User: What surface of the DUF4031 domain-containing protein does this nanobody cover?

Target: MTVYVDVLMNHGWKLRGHPTKNCHMFTDGDIEELHEMAEAIGMKRSWFQDKRIKHYDLHARRRQKAVELGAVEVSRREAVKIWQTLK

Starting nanobody: QVQLVEYGGGSVQAGGYLRLSCVASGSTLGIAAMGWYRQAPGKERELVASIFRGGFSNYADSVKGRFTISRDNAKNTVYLQMNSLKPEDTAVYYCAAILRDEDAPLYWGQGTQVTVSS

Expert: Mainly helices: an acidic stretch from E32 to A40, and another running from the basic R61 and R62 to L69. The nanobody's CDR2 lies against the first and reaches L69, while CDR3 meets E39, R61, R62 and L69. Numbering is sequential along each chain, not an antibody scheme. All structures and effects here are computed, not measured.

User: What does G to E at position 54 of the binder do?

Expert: It is predicted to be harmful. G54, in CDR2, hydrogen-bonds through its backbone to target E36, and with glutamate the model finds no reliable binding arrangement. A negative charge beside that acidic helix is a plausible cause.

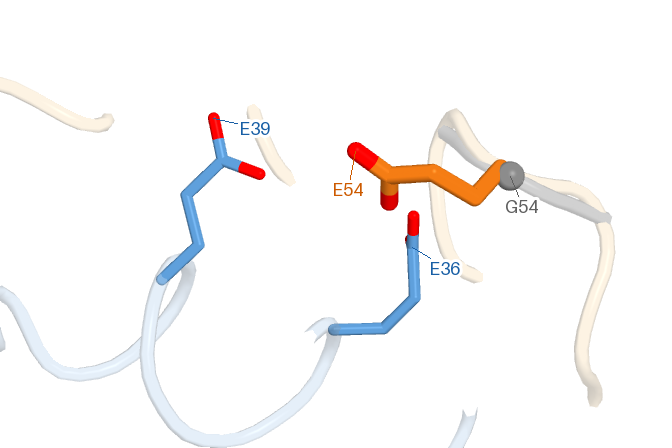
G to E at position 54, overlaid on the earlier pose near E36 and E39, with the old residue gray, the new one orange and target residues blue. In every panel, a dashed line is a polar contact in that particular model; the text counts only contacts that most of the models share.

User: And F to Y at position 52?

Expert: The prediction is harmful. F52, also in CDR2, rests against target E36, M37, A40 and L69, and the tyrosine design has no dependable pose. This largely nonpolar patch may not accommodate a hydroxyl.

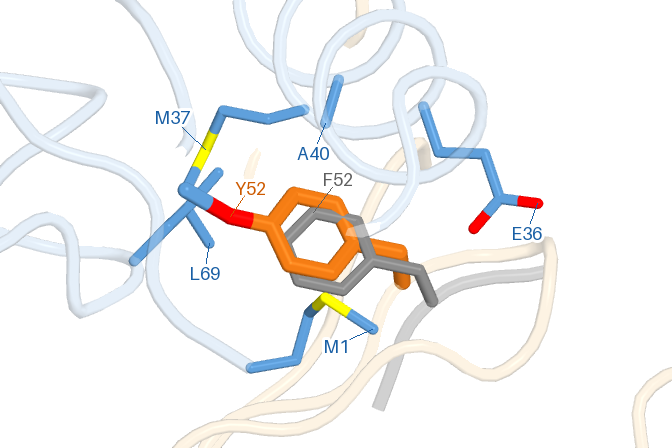
F to Y at position 52, with target E36, M37, A40 and L69.

User: What about R to L at position 100?

Expert: This replacement is predicted to be harmful. R100, in CDR3, lies against target E39 and forms a salt bridge with it. Leucine cannot pair with that charge, which may be why the docking becomes uncertain.

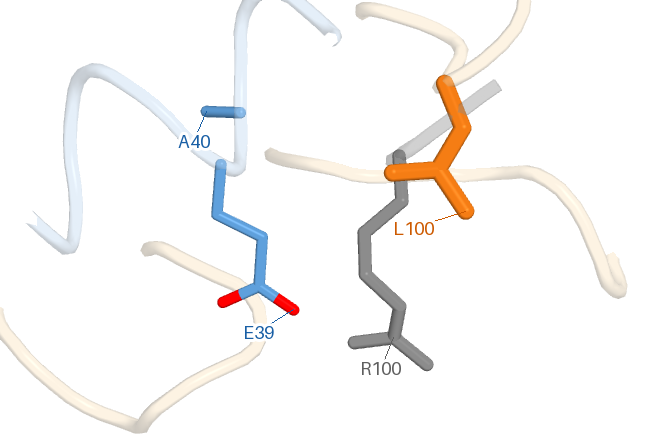
R to L at position 100, near target E39 and A40.

User: How does F to I at position 52 fare?

Expert: It comes out as harmful, with no convincing modelled complex. Isoleucine is nonpolar, but its shorter, branched shape probably cannot span target M37, A40 and L69 as the ring does.

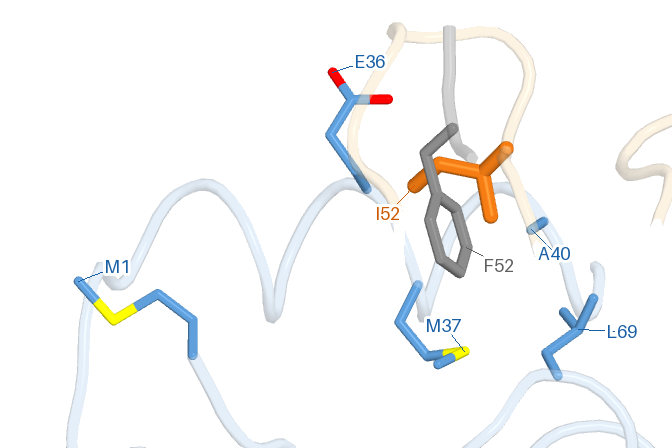
F to I at position 52, beside target M37, A40 and L69.

User: And F to R at position 52 with L to M at position 99?

Expert: Together they are predicted to be harmful, and the pose is unreliable. L99, in CDR3, only grazes target A40 and K65, whereas arginine puts a charge where F52 covers nonpolar surface. That makes arginine the likelier cause, though the effects are not separated.

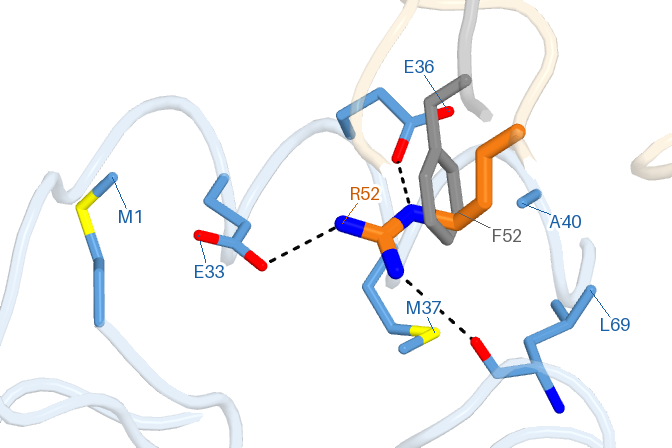
F to R at position 52, with target E36, M37, A40 and L69.

User: What happens with D to S at position 101?

Expert: It is predicted to be very helpful, and this becomes the working design. In CDR3, D101 merely brushes target K65, and serine merely brushes G42. Elsewhere, binder I98 gains contact with target A40, and binder A104 gains a backbone hydrogen bond to K65. The small, neutral residue may let the loop settle better.

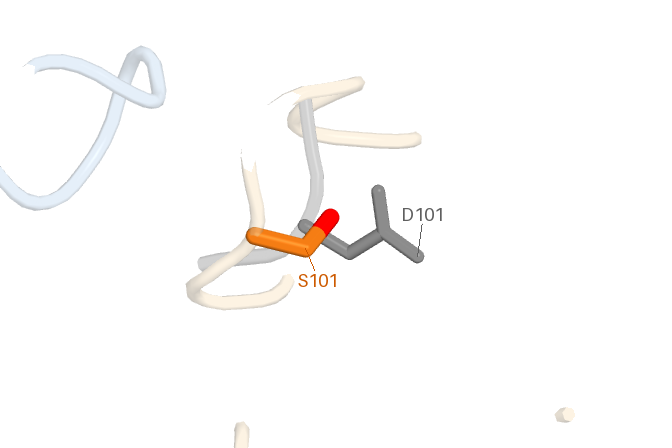
D to S at position 101, with no target residue near enough to draw.

User: Next, E to P at position 102?

Expert: The model rates it harmful. E102, in CDR3, skims target I41, G42 and R62, while proline presses on R62. Binder residues 99 to 101 gain backbone hydrogen bonds to K65 or G42, but binder N58 loses its packing on G70 and I98 its packing on A40. Proline may reshape the loop at a cost to the wider fit.

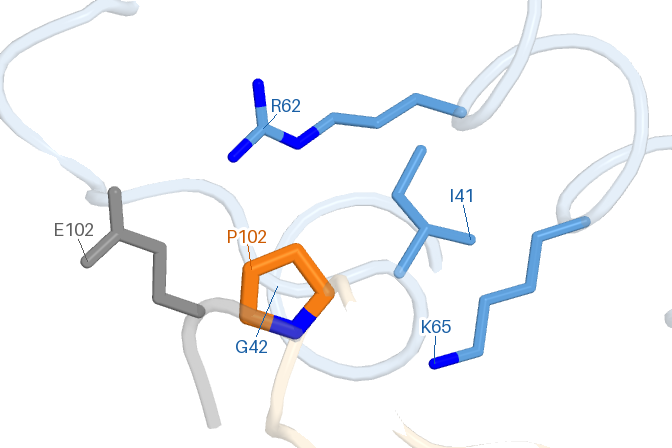
E to P at position 102, with target I41, G42, R62 and K65.

User: What of L to R at position 106?

Expert: A very harmful effect is predicted. L106, late in CDR3, hardly meets target E68, and although arginine could pair with that acid, no trustworthy pose emerges. So faint a contact does not explain the result.

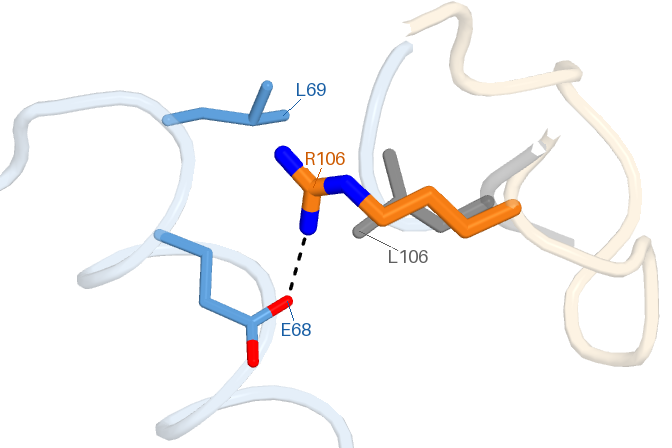
L to R at position 106, near target E68 and L69.

User: And N to Y at position 58?

Expert: This is predicted to be helpful and joins S101 in the working design. N58, in CDR2, touches target M1 and G70 and hydrogen-bonds to the L69 backbone. Tyrosine keeps G70, and instead lies against E33 and hydrogen-bonds to it. Binder F56 also reaches target D30, while F52 loses M1. A ring with a polar tip seems to suit this acidic edge.

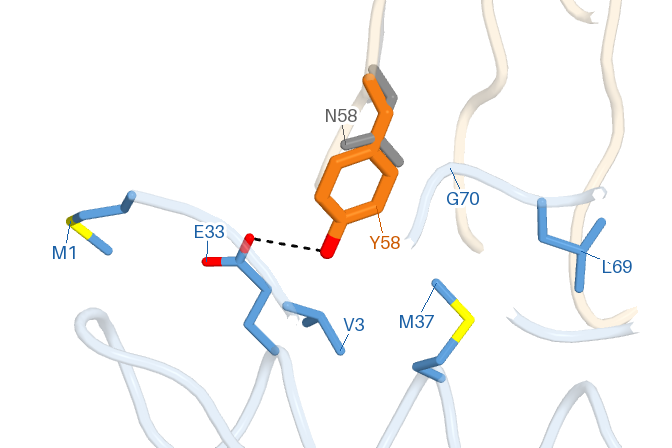
N to Y at position 58, with target M1, E33, L69 and G70.

User: How about L to D at position 99?

Expert: Harmful, according to the prediction. Leucine scarcely touches target A40, and aspartate scarcely touches A40 and K65. Salt bridges form from binder R53 to target E39 and from binder E102 to R62, but binder D103 loses its backbone bond to K65, A104 leaves I41, and F56 leaves D30. Those losses apparently outweigh the gains.

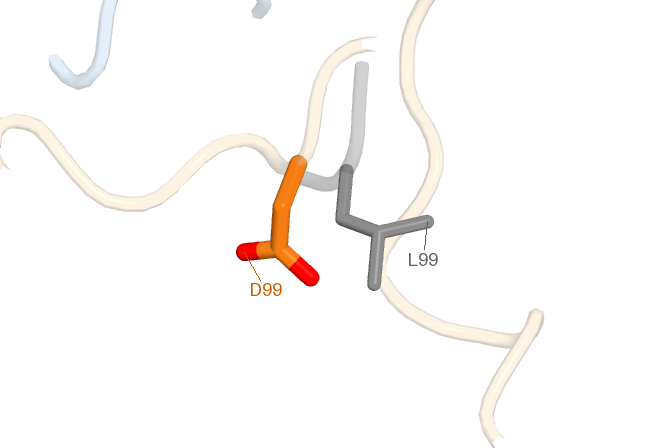
L to D at position 99, with no target residue within drawing range.

User: What about F to I at position 52 with F to L at position 56?

Expert: The pair is predicted to be very harmful, leaving no credible pose. It removes the F52 ring from the nonpolar patch and the F56 ring, also in CDR2, from target D30, E32, E33 and E36. Isoleucine alone is unfavorable in an earlier design, so leucine's share is unclear.

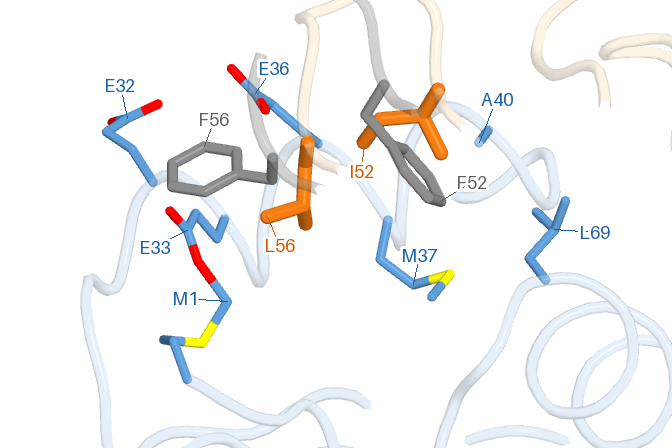
F to I at position 52 and F to L at position 56, with target E33, E36, M37 and L69.

User: And Y to F at position 58?

Expert: That is predicted to be harmful. Phenylalanine contacts target V3, M37 and G70, but gives up tyrosine's packing and hydrogen bond with E33. Since only the hydroxyl differs, that bond probably matters.

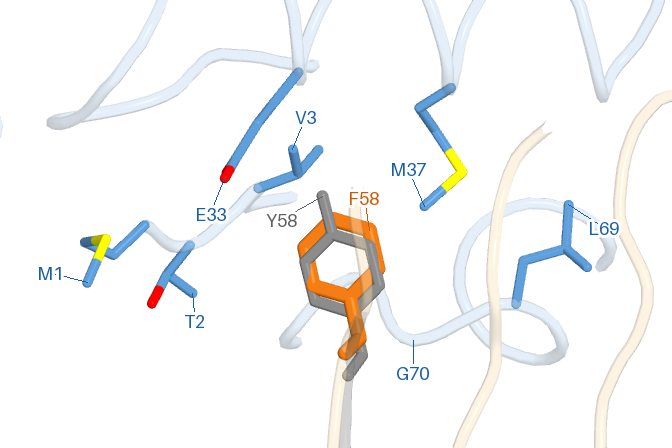
Y to F at position 58, with target V3, E33, M37 and G70.

User: What do F to Y at position 56 and Y to L at position 58 do?

Expert: The combination is modelled as very harmful. Y56 keeps the packing on target E32, E33 and E36 and hydrogen-bonds to D30, while L58 touches M1 and G70 but loses E33. That loss echoes the F58 design, though neither replacement is isolated here.

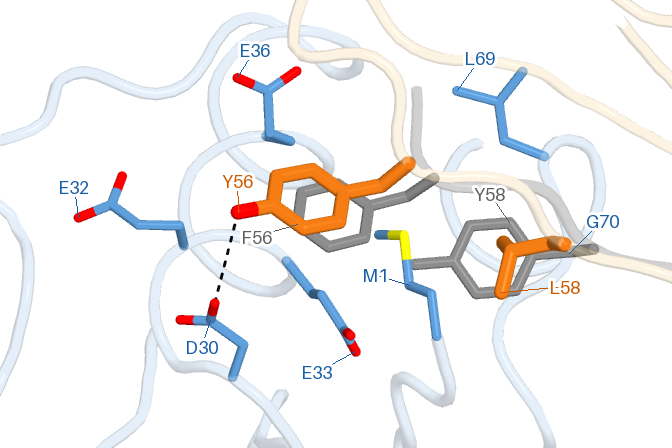
F to Y at position 56 and Y to L at position 58, with target M1, D30, E33 and G70.

User: How does E to V at position 102 fare?

Expert: It is predicted to be very harmful. Both residues only skim target G42 and R62, valine adding a light touch on I41. Binder S101 gains a backbone bond to K65, but D103 loses its own and A104 leaves I41. Like proline, valine restricts the backbone and may disturb the loop.

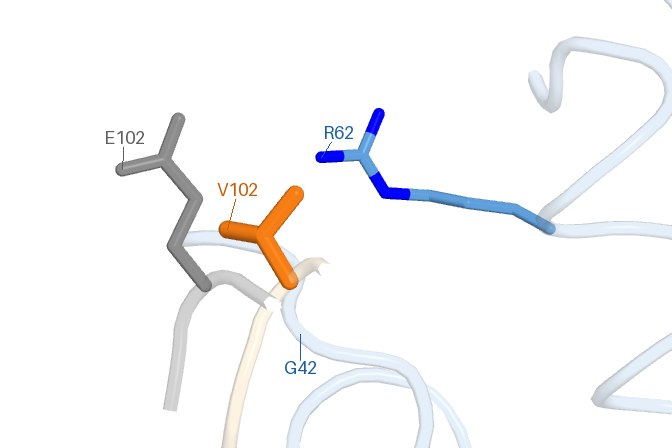
E to V at position 102, near target G42 and R62.

User: And G to F at position 55?

Expert: The predicted effect is very harmful. G55, in CDR2, grazes target E36, and phenylalanine finds no lasting contact. The contacts explain little, but the turn may need glycine's flexibility.

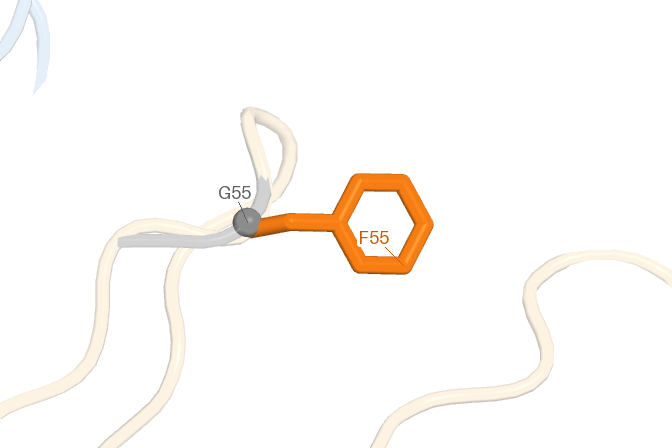
G to F at position 55, with no target residue close enough to show.

User: What about F to W at position 56 with I to V at position 98?

Expert: They are predicted to be helpful, and both enter the working design. Tryptophan still covers target D30, E32, E33 and E36, and adds a hydrogen bond to E33, as its ring NH allows. Valine, in CDR3, keeps L69 but loses A40, and binder Y58 gains M37. The new bond is a plausible reason, but neither replacement can take the credit alone.

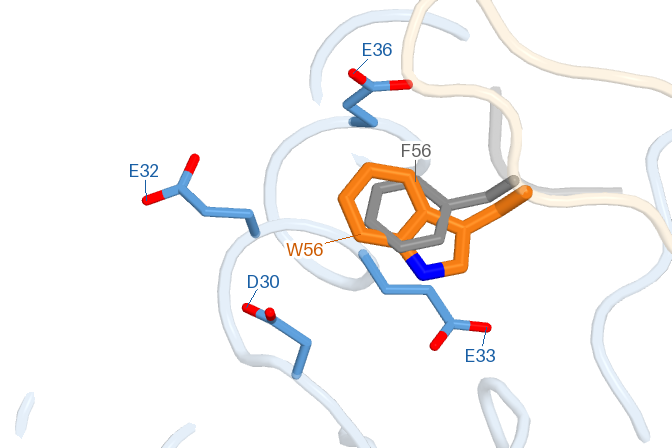
F to W at position 56, with target D30, E32, E33 and E36.

User: And F to L at position 52?

Expert: It is predicted to be harmful. Leucine retains target E36 and M37 but no longer reaches A40 or L69. Binder D103 gains a salt bridge to R61 yet loses its backbone bond to K65, W56 loses its bond to E33, and A104 leaves I41. Phenylalanine's reach across both helices seems important.

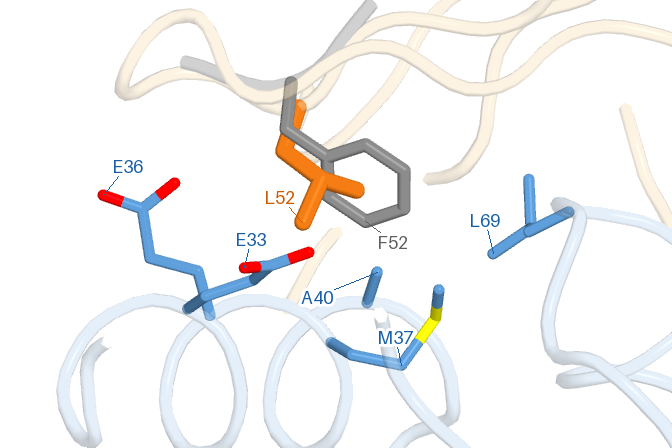
F to L at position 52, with target E36, M37, A40 and L69.

User: What does E to P at position 102 do in this working design?

Expert: Here the prediction is very harmful. E102 now makes a backbone hydrogen bond to target R62, whereas proline only brushes G42. Binder D103 loses its bond to K65, and A104 its packing on I41 and K65, again suggesting a distorted loop.

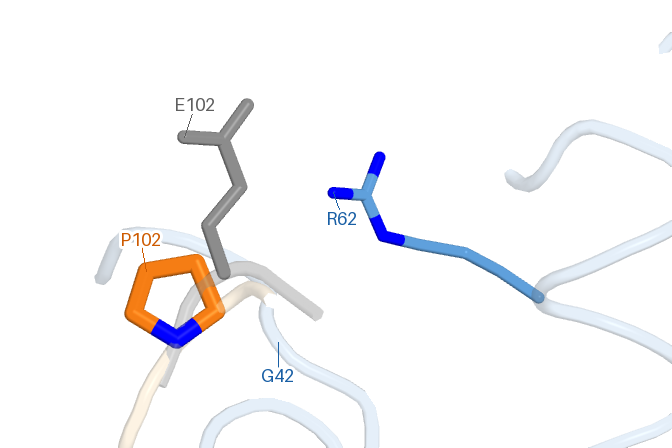
E to P at position 102, beside target G42 and R62.

User: And D to W at position 103?

Expert: This replacement is predicted to be very harmful. D103, in CDR3, makes backbone hydrogen bonds to target R61 and K65, while tryptophan just rests on R61. Binder A104 loses its packing on I41 and K65, and W56 loses E32. The bulky ring probably displaces the loop.

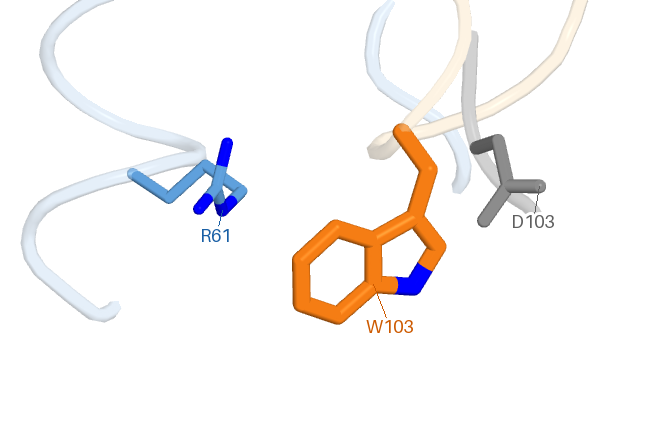
D to W at position 103, beside target R61.

User: Which design is best overall, and what does this target want?

Expert: The best carries W56, Y58, V98 and S101. It is predicted to be far better than the start, with a confidently modelled interface, though real binding is unknown.

Its sequence is: QVQLVEYGGGSVQAGGYLRLSCVASGSTLGIAAMGWYRQAPGKERELVASIFRGGWSYYADSVKGRFTISRDNAKNTVYLQMNSLKPEDTAVYYCAAVLRSEDAPLYWGQGTQVTVSS

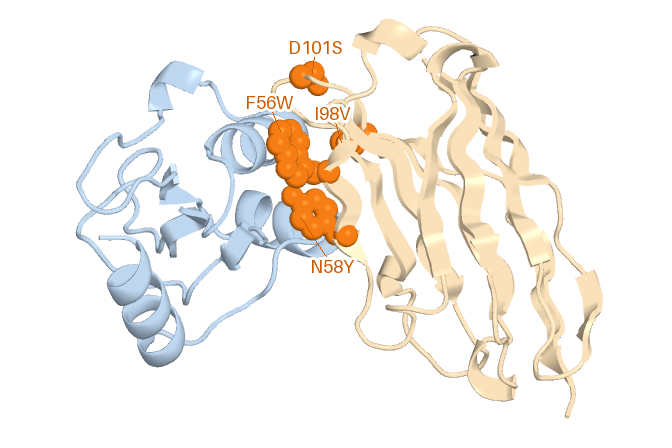
The whole final complex, with the target pale blue, the binder pale orange and side chains that differ from the start as orange spheres.

The predictions favor phenylalanine at binder position 52, spanning target M37, A40 and L69, and aromatic residues able to hydrogen-bond to target E33 at 56 and 58. In CDR3 they favor arginine at 100 against E39, a small neutral serine at 101, and E102, D103 and A104 holding the loop against R61, R62 and K65, largely through backbone bonds. They favor keeping glycine at 54 and 55 and leucine at 99 and 106, and avoiding aliphatic or polar substitutes at 52, proline or valine at 102, and a bulky ring at 103.